The target is a DUF982 domain-containing protein from Mesorhizobium.

Target sequence: MYWSSKPLSVATAISGDIRNLMNTRQAFDLLNGHWRSERSDKRRSAKPACRQALNGSVPADVAGNAFIDAAREAHMLVDCANQ

Starting minibinder sequence: YASEREYRTWINARKESEKAKEELIRSGKLSESGEAELREEVEDLKLFVKWLKAWLREKKREDREERRRRNQ

This is the structural model for those sequences.
Amino acid sequence: MYWSSKPLSVATAISGDIRNLMNTRQAFDLLNGHWRSERSDKRRSAKPACRQALNGSVPADVAGNAFIDAAREAHMLVDCANQ
Amino acid sequence: YASEREYRTWINARKESEKAKEELIRSGKLSESGEAELREEVEDLKLFVKWLKAWLREKKREDREERRRRNQ
């Protein structure tokens, strides 16, 4: 799975806790839980992307890219590996 | 790397699923809870298709910039 070799760091919740997401399941759980923005088209599109990757209907790369877009939009993305 | 053709295939498949679900809702054959679930699925698919189209557009732009960079 694409995510298992390249974890993604996100800042969750108002507390600013940082989580390292290792797979699509963890990203999907975060999308359904404590998300920073209440209305986000990219959050809503990332949910089916992750669900379908878990079902094997799309590659995990598609889900990862959709999640990154949603996290960037919500200002949750921690880019510690690239600067 | 997913190709443009692969993205179009995924887009088309999801749009066909949207149409089928919308037709089922319009048929009036579902319970109230069944319609609500199906409407939610349709909305999620529409947003996913919108995202796929946007991603394909960005990928095409990136591919053109890489080609230009190589040709210097």

Every structure and binding outcome described here came from computation rather than experiment.

## Variant 1: positions 43 and 51

Changing the binder's Glu43 to Trp and Trp51 to Gln, both in helix 2, seemed to hurt predicted binding. Neither this variant nor the starting design could be placed reliably on the target, so contacts offered no explanation. The starting sequence remained the working design.

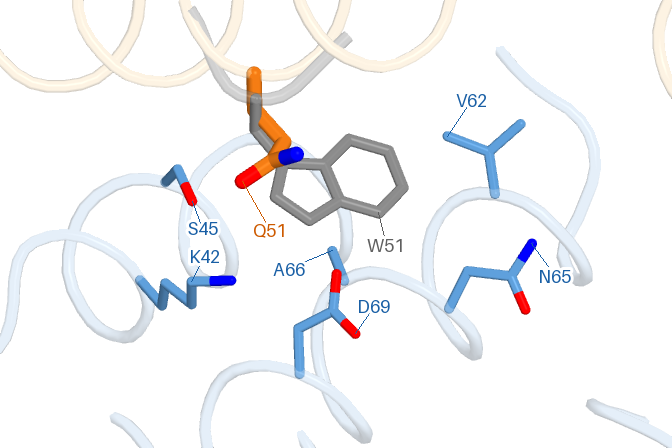
Binder Trp51 to Gln, with the old side chain in gray, the new one in orange, and target residues including Val62, Asn65 and Asp69 in blue. These views use one predicted model apiece and draw its polar contacts as dashes; a bond that most other predictions lack is treated as absent in the text.

## Variant 2: position 1

Incorporating Tyr1 to Ser was predicted to boost affinity, and this became the working design. The binder now had a credible placement, although Ser1, in a loop at its tip, made no lasting contact with the target that would explain the gain.

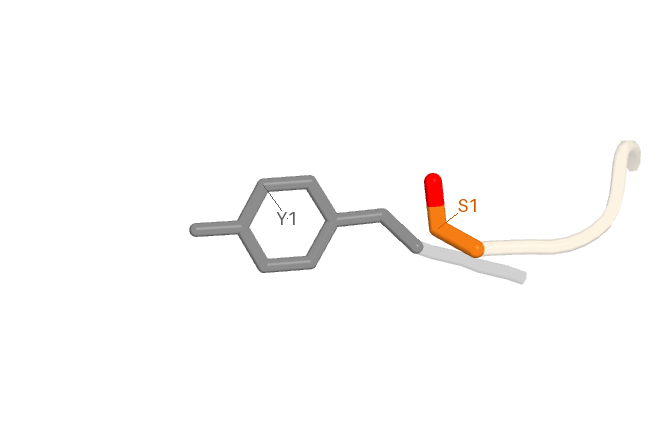
Binder Tyr1 to Ser, with no target residue near enough to be drawn.

## Variant 3: positions 40 and 47

Glu40 to Gly with Leu47 to Phe was about neutral for computed binding, and neither was kept. In helix 2, Gly40 gave up a glancing contact with target Arg44. Leu47 had rested against target Arg44 and Ser45, while Phe47 lay against Asp41 and Arg44 and made a backbone hydrogen bond to Ser45. Nearby packing also rearranged, so gains and losses may have cancelled.

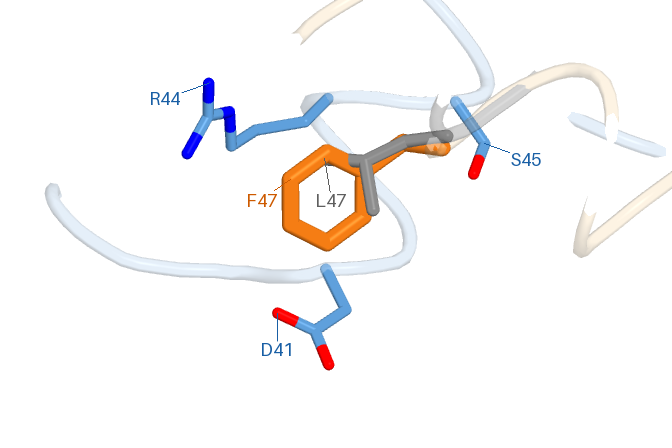
Binder Leu47 to Phe, beside target Asp41, Arg44 and Ser45.

## Variant 4: positions 47 and 51

Once Leu47 to Lys and Trp51 to Tyr were introduced, the design became a much weaker binder in the model, with no reliable placement. In the working design, Trp51 packed against target Asn65 and Ala66 and hydrogen-bonded to Asp69. Tyrosine's smaller ring may not reproduce that geometry, though the lysine could share the blame.

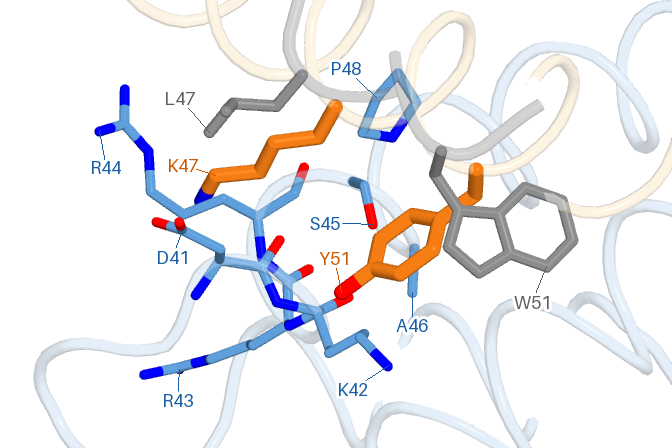
Binder Trp51 to Tyr and Leu47 to Lys, overlaid on the working design's pose near target Asp41, Lys42, Arg44 and Ser45.

## Variant 5: position 47

Checked in silico, Leu47 to Asp looked like a downgrade. Leucine's packing on target Arg44 and Ser45 gave way to an uncertain binding mode. A negative charge here may be poorly tolerated so close to target Asp41.

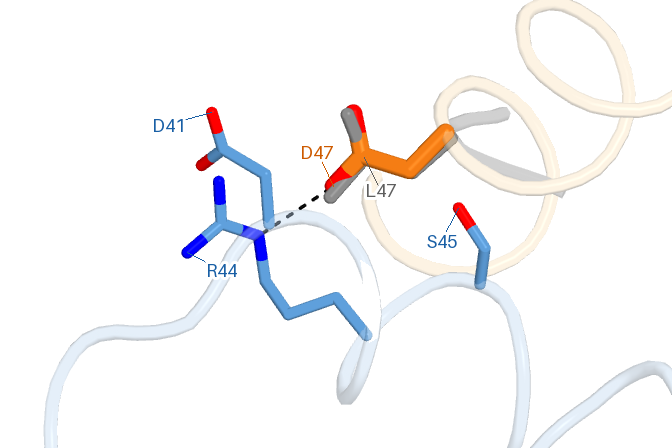
Binder Leu47 to Asp, beside target Asp41, Arg44 and Ser45.

## Variant 6: positions 47 and 51

With Leu47 to Glu and Trp51 to Asn in place, the binder was predicted to fall far short of the working design. No dependable complex emerged. The pair put an acid near target Asp41 and removed the large ring from target Asn65 and Ala66, and either could have been costly.

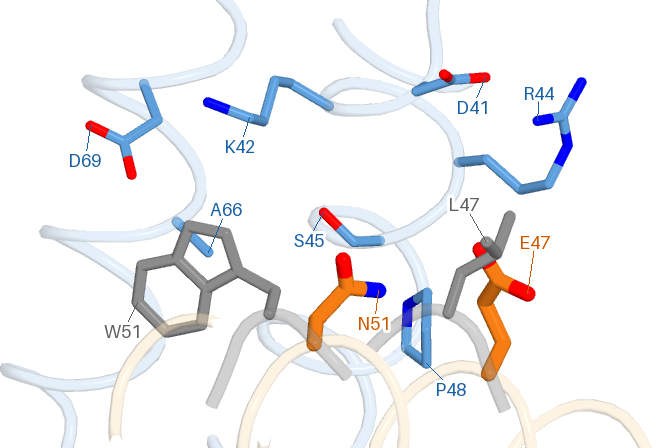
Binder Trp51 to Asn and Leu47 to Glu, with target residues including Asp41, Arg44, Ala66 and Asp69.

## Variant 7: positions 47 and 55

Changing Leu47 to Asn and Trp55 to Lys seemed to help predicted binding, and both entered the working design. The uncharged Asn47 still packed against target Arg44 and made a backbone hydrogen bond to Ser45. Farther along helix 2, Trp55 had leaned on target Val62, whereas Lys55 formed a salt bridge with Asp69.

Elsewhere, binder Asp44 traded packing on target Arg44 for a salt bridge with target Arg51. Better polar pairing plausibly contributed, but neither mutation was tested alone.

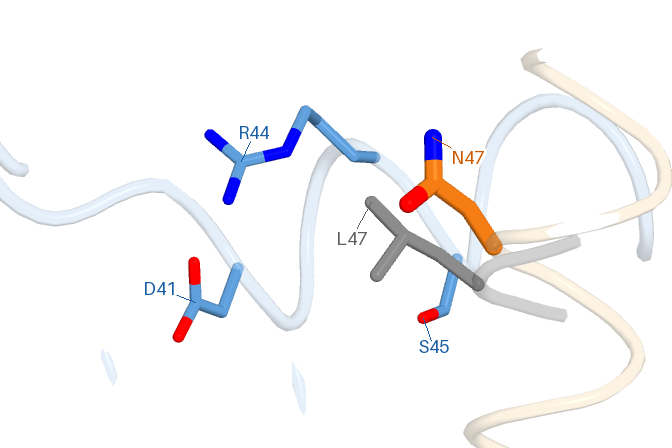
Binder Leu47 to Asn, beside target Asp41, Arg44 and Ser45.

## Variant 8: position 51

Trp51 to Leu was strongly unfavorable for modelled binding and left the binder's placement unresolved. Tryptophan had covered target Ser45, Val62, Asn65 and Ala66 while hydrogen-bonding to Asp69. Leucine is smaller and has no side-chain donor, which suggested that hydrophobicity alone was not enough.

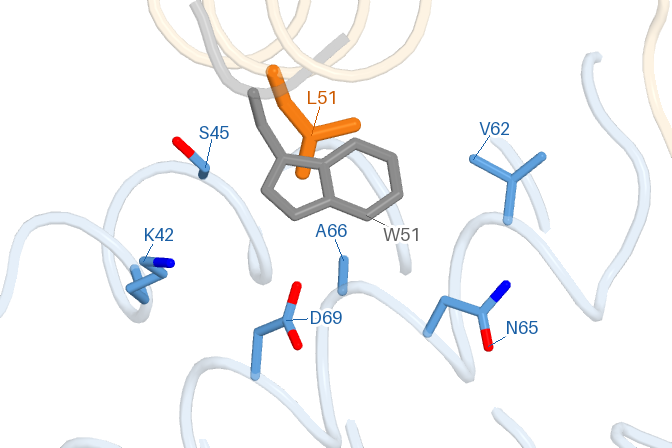
Binder Trp51 to Leu, among target Lys42, Ser45, Val62, Asn65, Ala66 and Asp69.

## Variant 9: positions 47 and 51

After Asn47 to Ser and Trp51 to Gln were introduced, predicted binding became far weaker, and the model found no convincing arrangement. Serine has less reach toward target Arg44, and glutamine can donate a hydrogen bond but lacks tryptophan's broad face. Their effects could not be separated.

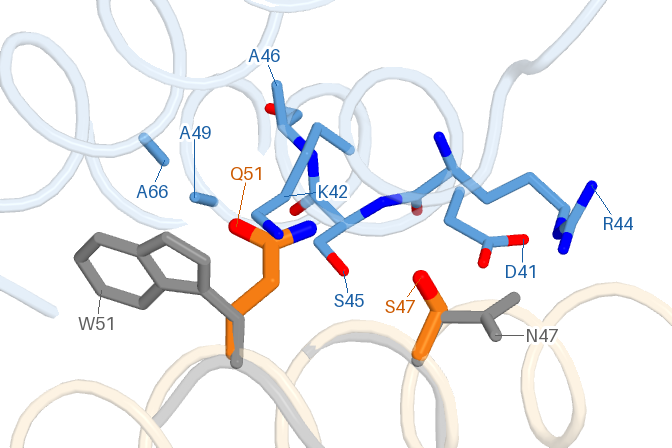
Binder Trp51 to Gln and Asn47 to Ser, overlaid on the working design's pose near target Arg44, Ser45 and Ala66.

## Variant 10: position 51

In silico, Trp51 to His looked like a major downgrade, with no trustworthy pose. Histidine, like tryptophan, offers an aromatic ring with an NH group. It was probably too small to span the target surface from Ser45 to Ala66 and also reach Asp69.

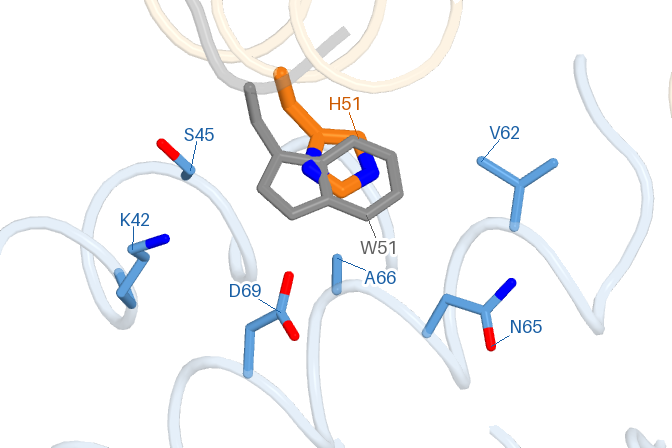
Binder Trp51 to His, with target residues including Ser45, Ala66 and Asp69.

## Variant 11: positions 48 and 51

Carrying Phe48 to Gly and Trp51 to Ser, the binder badly underperformed the working design in the prediction and lost its defined placement. Phe48 had nestled against target Pro48, Ala49, Gln52, Val58 and Val62. Removing both rings presumably stripped away much of the nonpolar interface, and glycine may also have loosened helix 2.

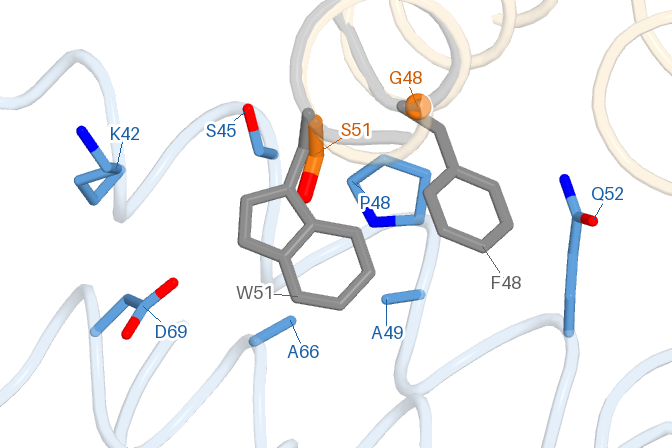
Binder Phe48 to Gly and Trp51 to Ser, overlaid on the working design's pose near target Pro48, Ala49, Ala66 and Asp69.

## Variant 12: positions 14 and 48

Changing Arg14 to Trp and Phe48 to Ile appeared to hurt computed binding severely, leaving the complex uncertain. From helix 1, Arg14 had hydrogen-bonded to target Gln52 and the backbone of Ser57. A bulky ring might not suit those polar partners, and isoleucine lacks phenylalanine's flat packing surface, so either mutation could have been responsible.

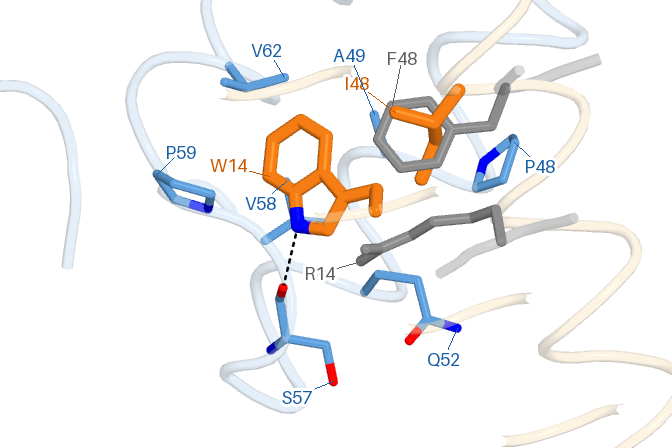
Binder Phe48 to Ile and Arg14 to Trp, with target residues including Pro48, Gln52, Ser57 and Val58.

## Variant 13: positions 10 and 14

Incorporating Trp10 to Met and Arg14 to Asn was predicted to raise affinity greatly, and both helix 1 mutations joined the working design. Trp10 had lain against target Pro59 and Val62, while the flexible Met10 settled against Val58 and Val62. Asn14 kept the hydrogen bond to target Gln52 but let go of Ser57.

On helix 2, binder Glu40 gained a salt bridge with target Arg44, and binder Asp44 left target Arg51 and packed against that same Arg44. Binder Phe48 exchanged contacts with target Gln52 and Val62 for Ser45. The smaller side chains may have let both helices sit better, but the credit belonged to the pair.

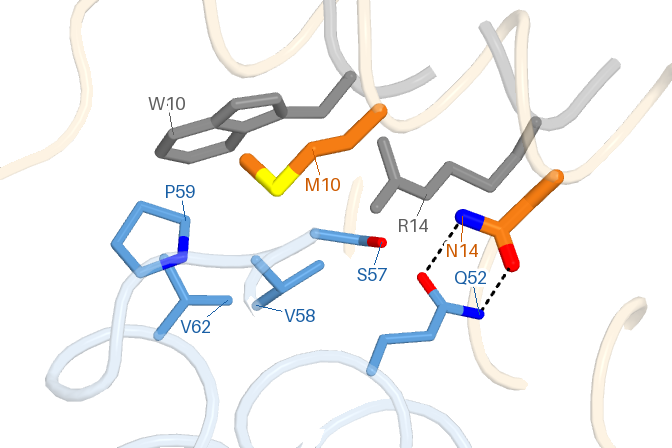
Binder Trp10 to Met and Arg14 to Asn, beside target Gln52, Ser57, Val58, Pro59 and Val62.

## Variant 14: position 14

Asn14 to Thr was highly unfavorable for predicted binding. The hydrogen bond to target Gln52 disappeared, perhaps because threonine's hydroxyl has less reach than the amide. Binder Leu45 and Phe48 packed against Gln52 instead, while binder Glu40 and Asp44 lost their salt bridges with target Arg44.

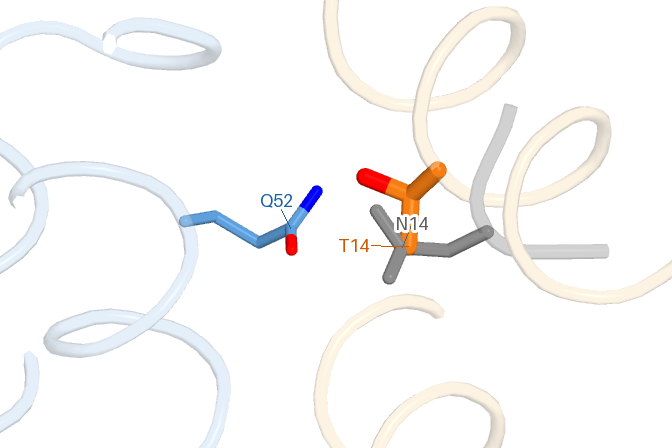
Binder Asn14 to Thr, beside target Gln52.

## Variant 15: positions 14 and 48

Once Asn14 to Leu and Phe48 to Ile were made, the modelled binder became much weaker. Leu14, unable to hydrogen-bond to target Gln52, rested on Val58. Ile48 retained target Pro48 and Ala49 but swapped Ser45 for Gln52. The whole binder shifted, its Met10 leaving the target valines and its Glu40 leaving target Arg44, losses that the new contacts apparently did not offset.

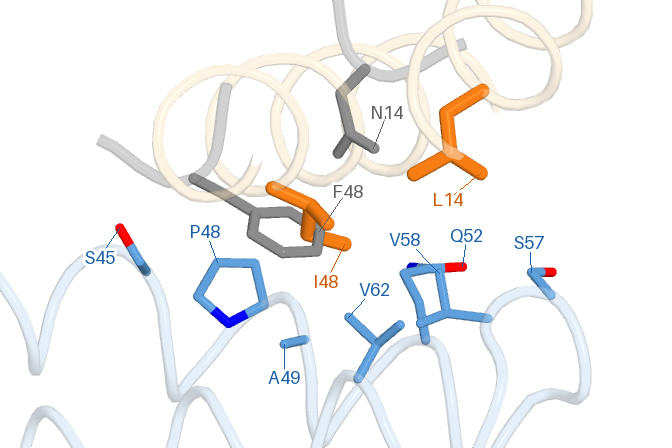
Binder Phe48 to Ile and Asn14 to Leu, with target residues including Ser45, Pro48, Gln52 and Val58.

## Variant 16: position 48

Evaluated computationally, Phe48 to Leu looked like a steep downgrade. Like isoleucine, leucine touched target Pro48, Ala49 and Gln52 but not Ser45. The salt bridges to target Arg44 broke, and binder Asp44 turned to target Arg51. The aromatic ring may help hold helix 2 where its acids can engage Arg44.

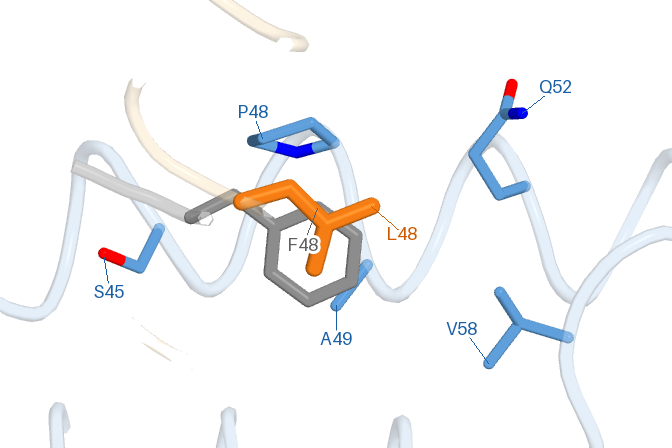
Binder Phe48 to Leu, among target Ser45, Pro48, Ala49, Gln52 and Val58.

## Variant 17: position 50

With Lys50 to Asn in helix 2, the binder was predicted to trail the working design by a wide margin. Lys50 had only grazed target Asp41, and Asn50 made no persistent contact, a difference that hardly explained so large a drop. However, the salt bridges to target Arg44 were lost again, suggesting an indirect effect.

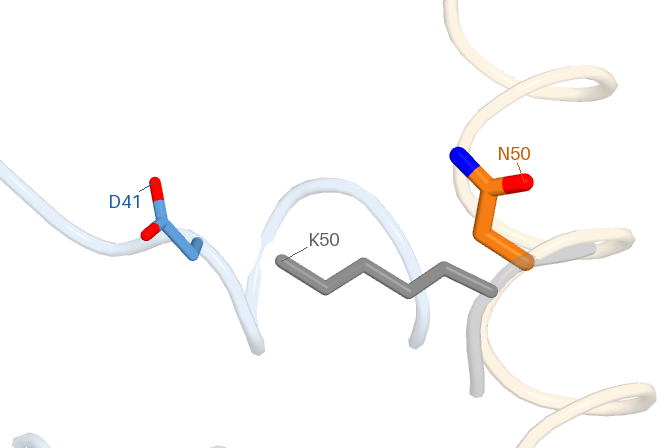
Binder Lys50 to Asn, beside target Asp41.

## Variant 18: position 51

The Trp51 to Asn change seemed to do great harm to predicted binding, and no reliable pose remained. Tryptophan had contacted target Lys42, Ser45, Val62, Asn65, Ala66 and Asp69, a surface that a small amide was unlikely to cover.

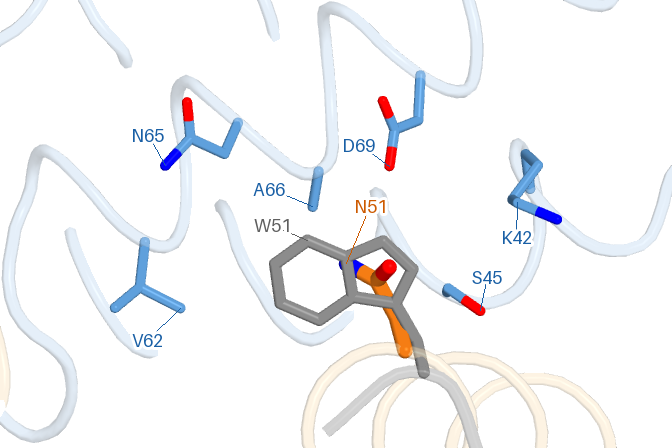
Binder Trp51 to Asn, overlaid on the working design's pose near target Lys42, Val62, Asn65 and Asp69.

## Variant 19: positions 47 and 51

Incorporating Asn47 to Tyr and Trp51 to Arg sharply reduced computed affinity and left the binding mode undefined. Tyrosine may have fitted less well than Asn47 against target Asp41 and Arg44, but losing Trp51 could have been enough. Arginine could in principle pair with target Asp69, yet it lacks the rigid fused rings.

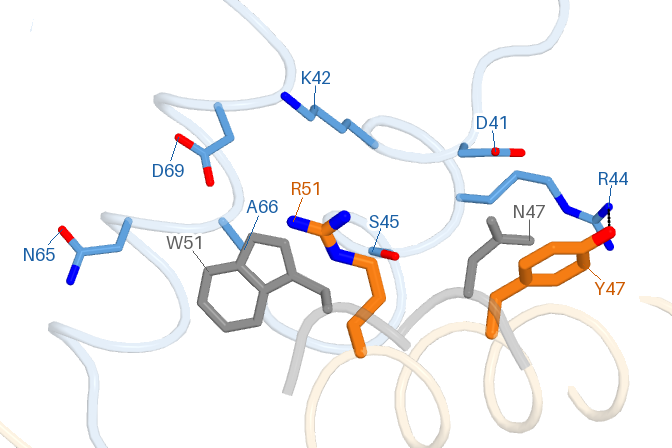
Binder Trp51 to Arg and Asn47 to Tyr, with target residues including Asp41, Arg44, Asn65 and Asp69.

## The design and its interface

Variant 13 was the best overall, with far better predicted binding than the start. It carried Tyr1 to Ser, Trp10 to Met, Arg14 to Asn, Leu47 to Asn and Trp55 to Lys.

Final sequence: SASEREYRTMINANKESEKAKEELIRSGKLSESGEAELREEVEDLKNFVKWLKAKLREKKREDREERRRRNQ

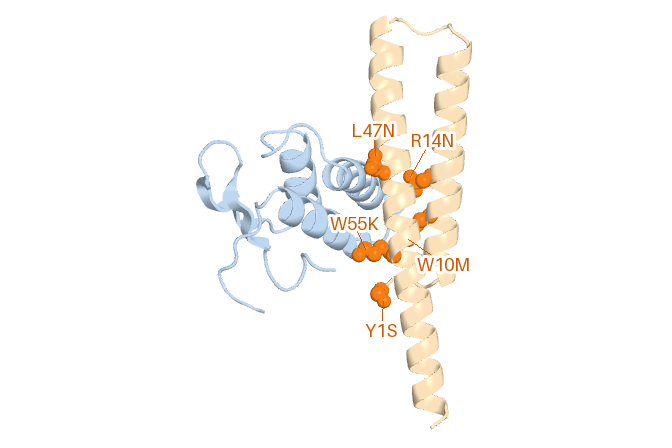
The whole final complex, with the target in pale blue, the binder in pale orange, and side chains that differ from the start as orange spheres.

The predictions favored an aromatic center on binder helix 2. Trp51 provided a broad surface against target Lys42, Ser45, Val62, Asn65 and Ala66, along with a hydrogen bond to Asp69. Beside it, Phe48 laid a flat ring against target Ser45, Pro48 and Ala49.

Around that center, they favored complementary polar groups: acids at binder positions 40 and 44 for target Arg44, with Glu40 also reaching target Arg39, an uncharged residue such as asparagine at 47, and lysine at 55 for target Asp69. On helix 1, the preferred combination was a flexible, nonpolar Met10 against target Val58 and Val62 with an Asn14 amide for target Gln52. Met10 and Lys55 were each supported only as half of a pair.

The predictions argued against replacing Trp51, using an aliphatic side chain at 48, placing an acid at 47, or exchanging Asn14 for threonine or Lys50 for asparagine. They also favored preserving the salt bridges to target Arg44, whose loss repeatedly accompanied large drops in computed binding even when the mutation lay elsewhere.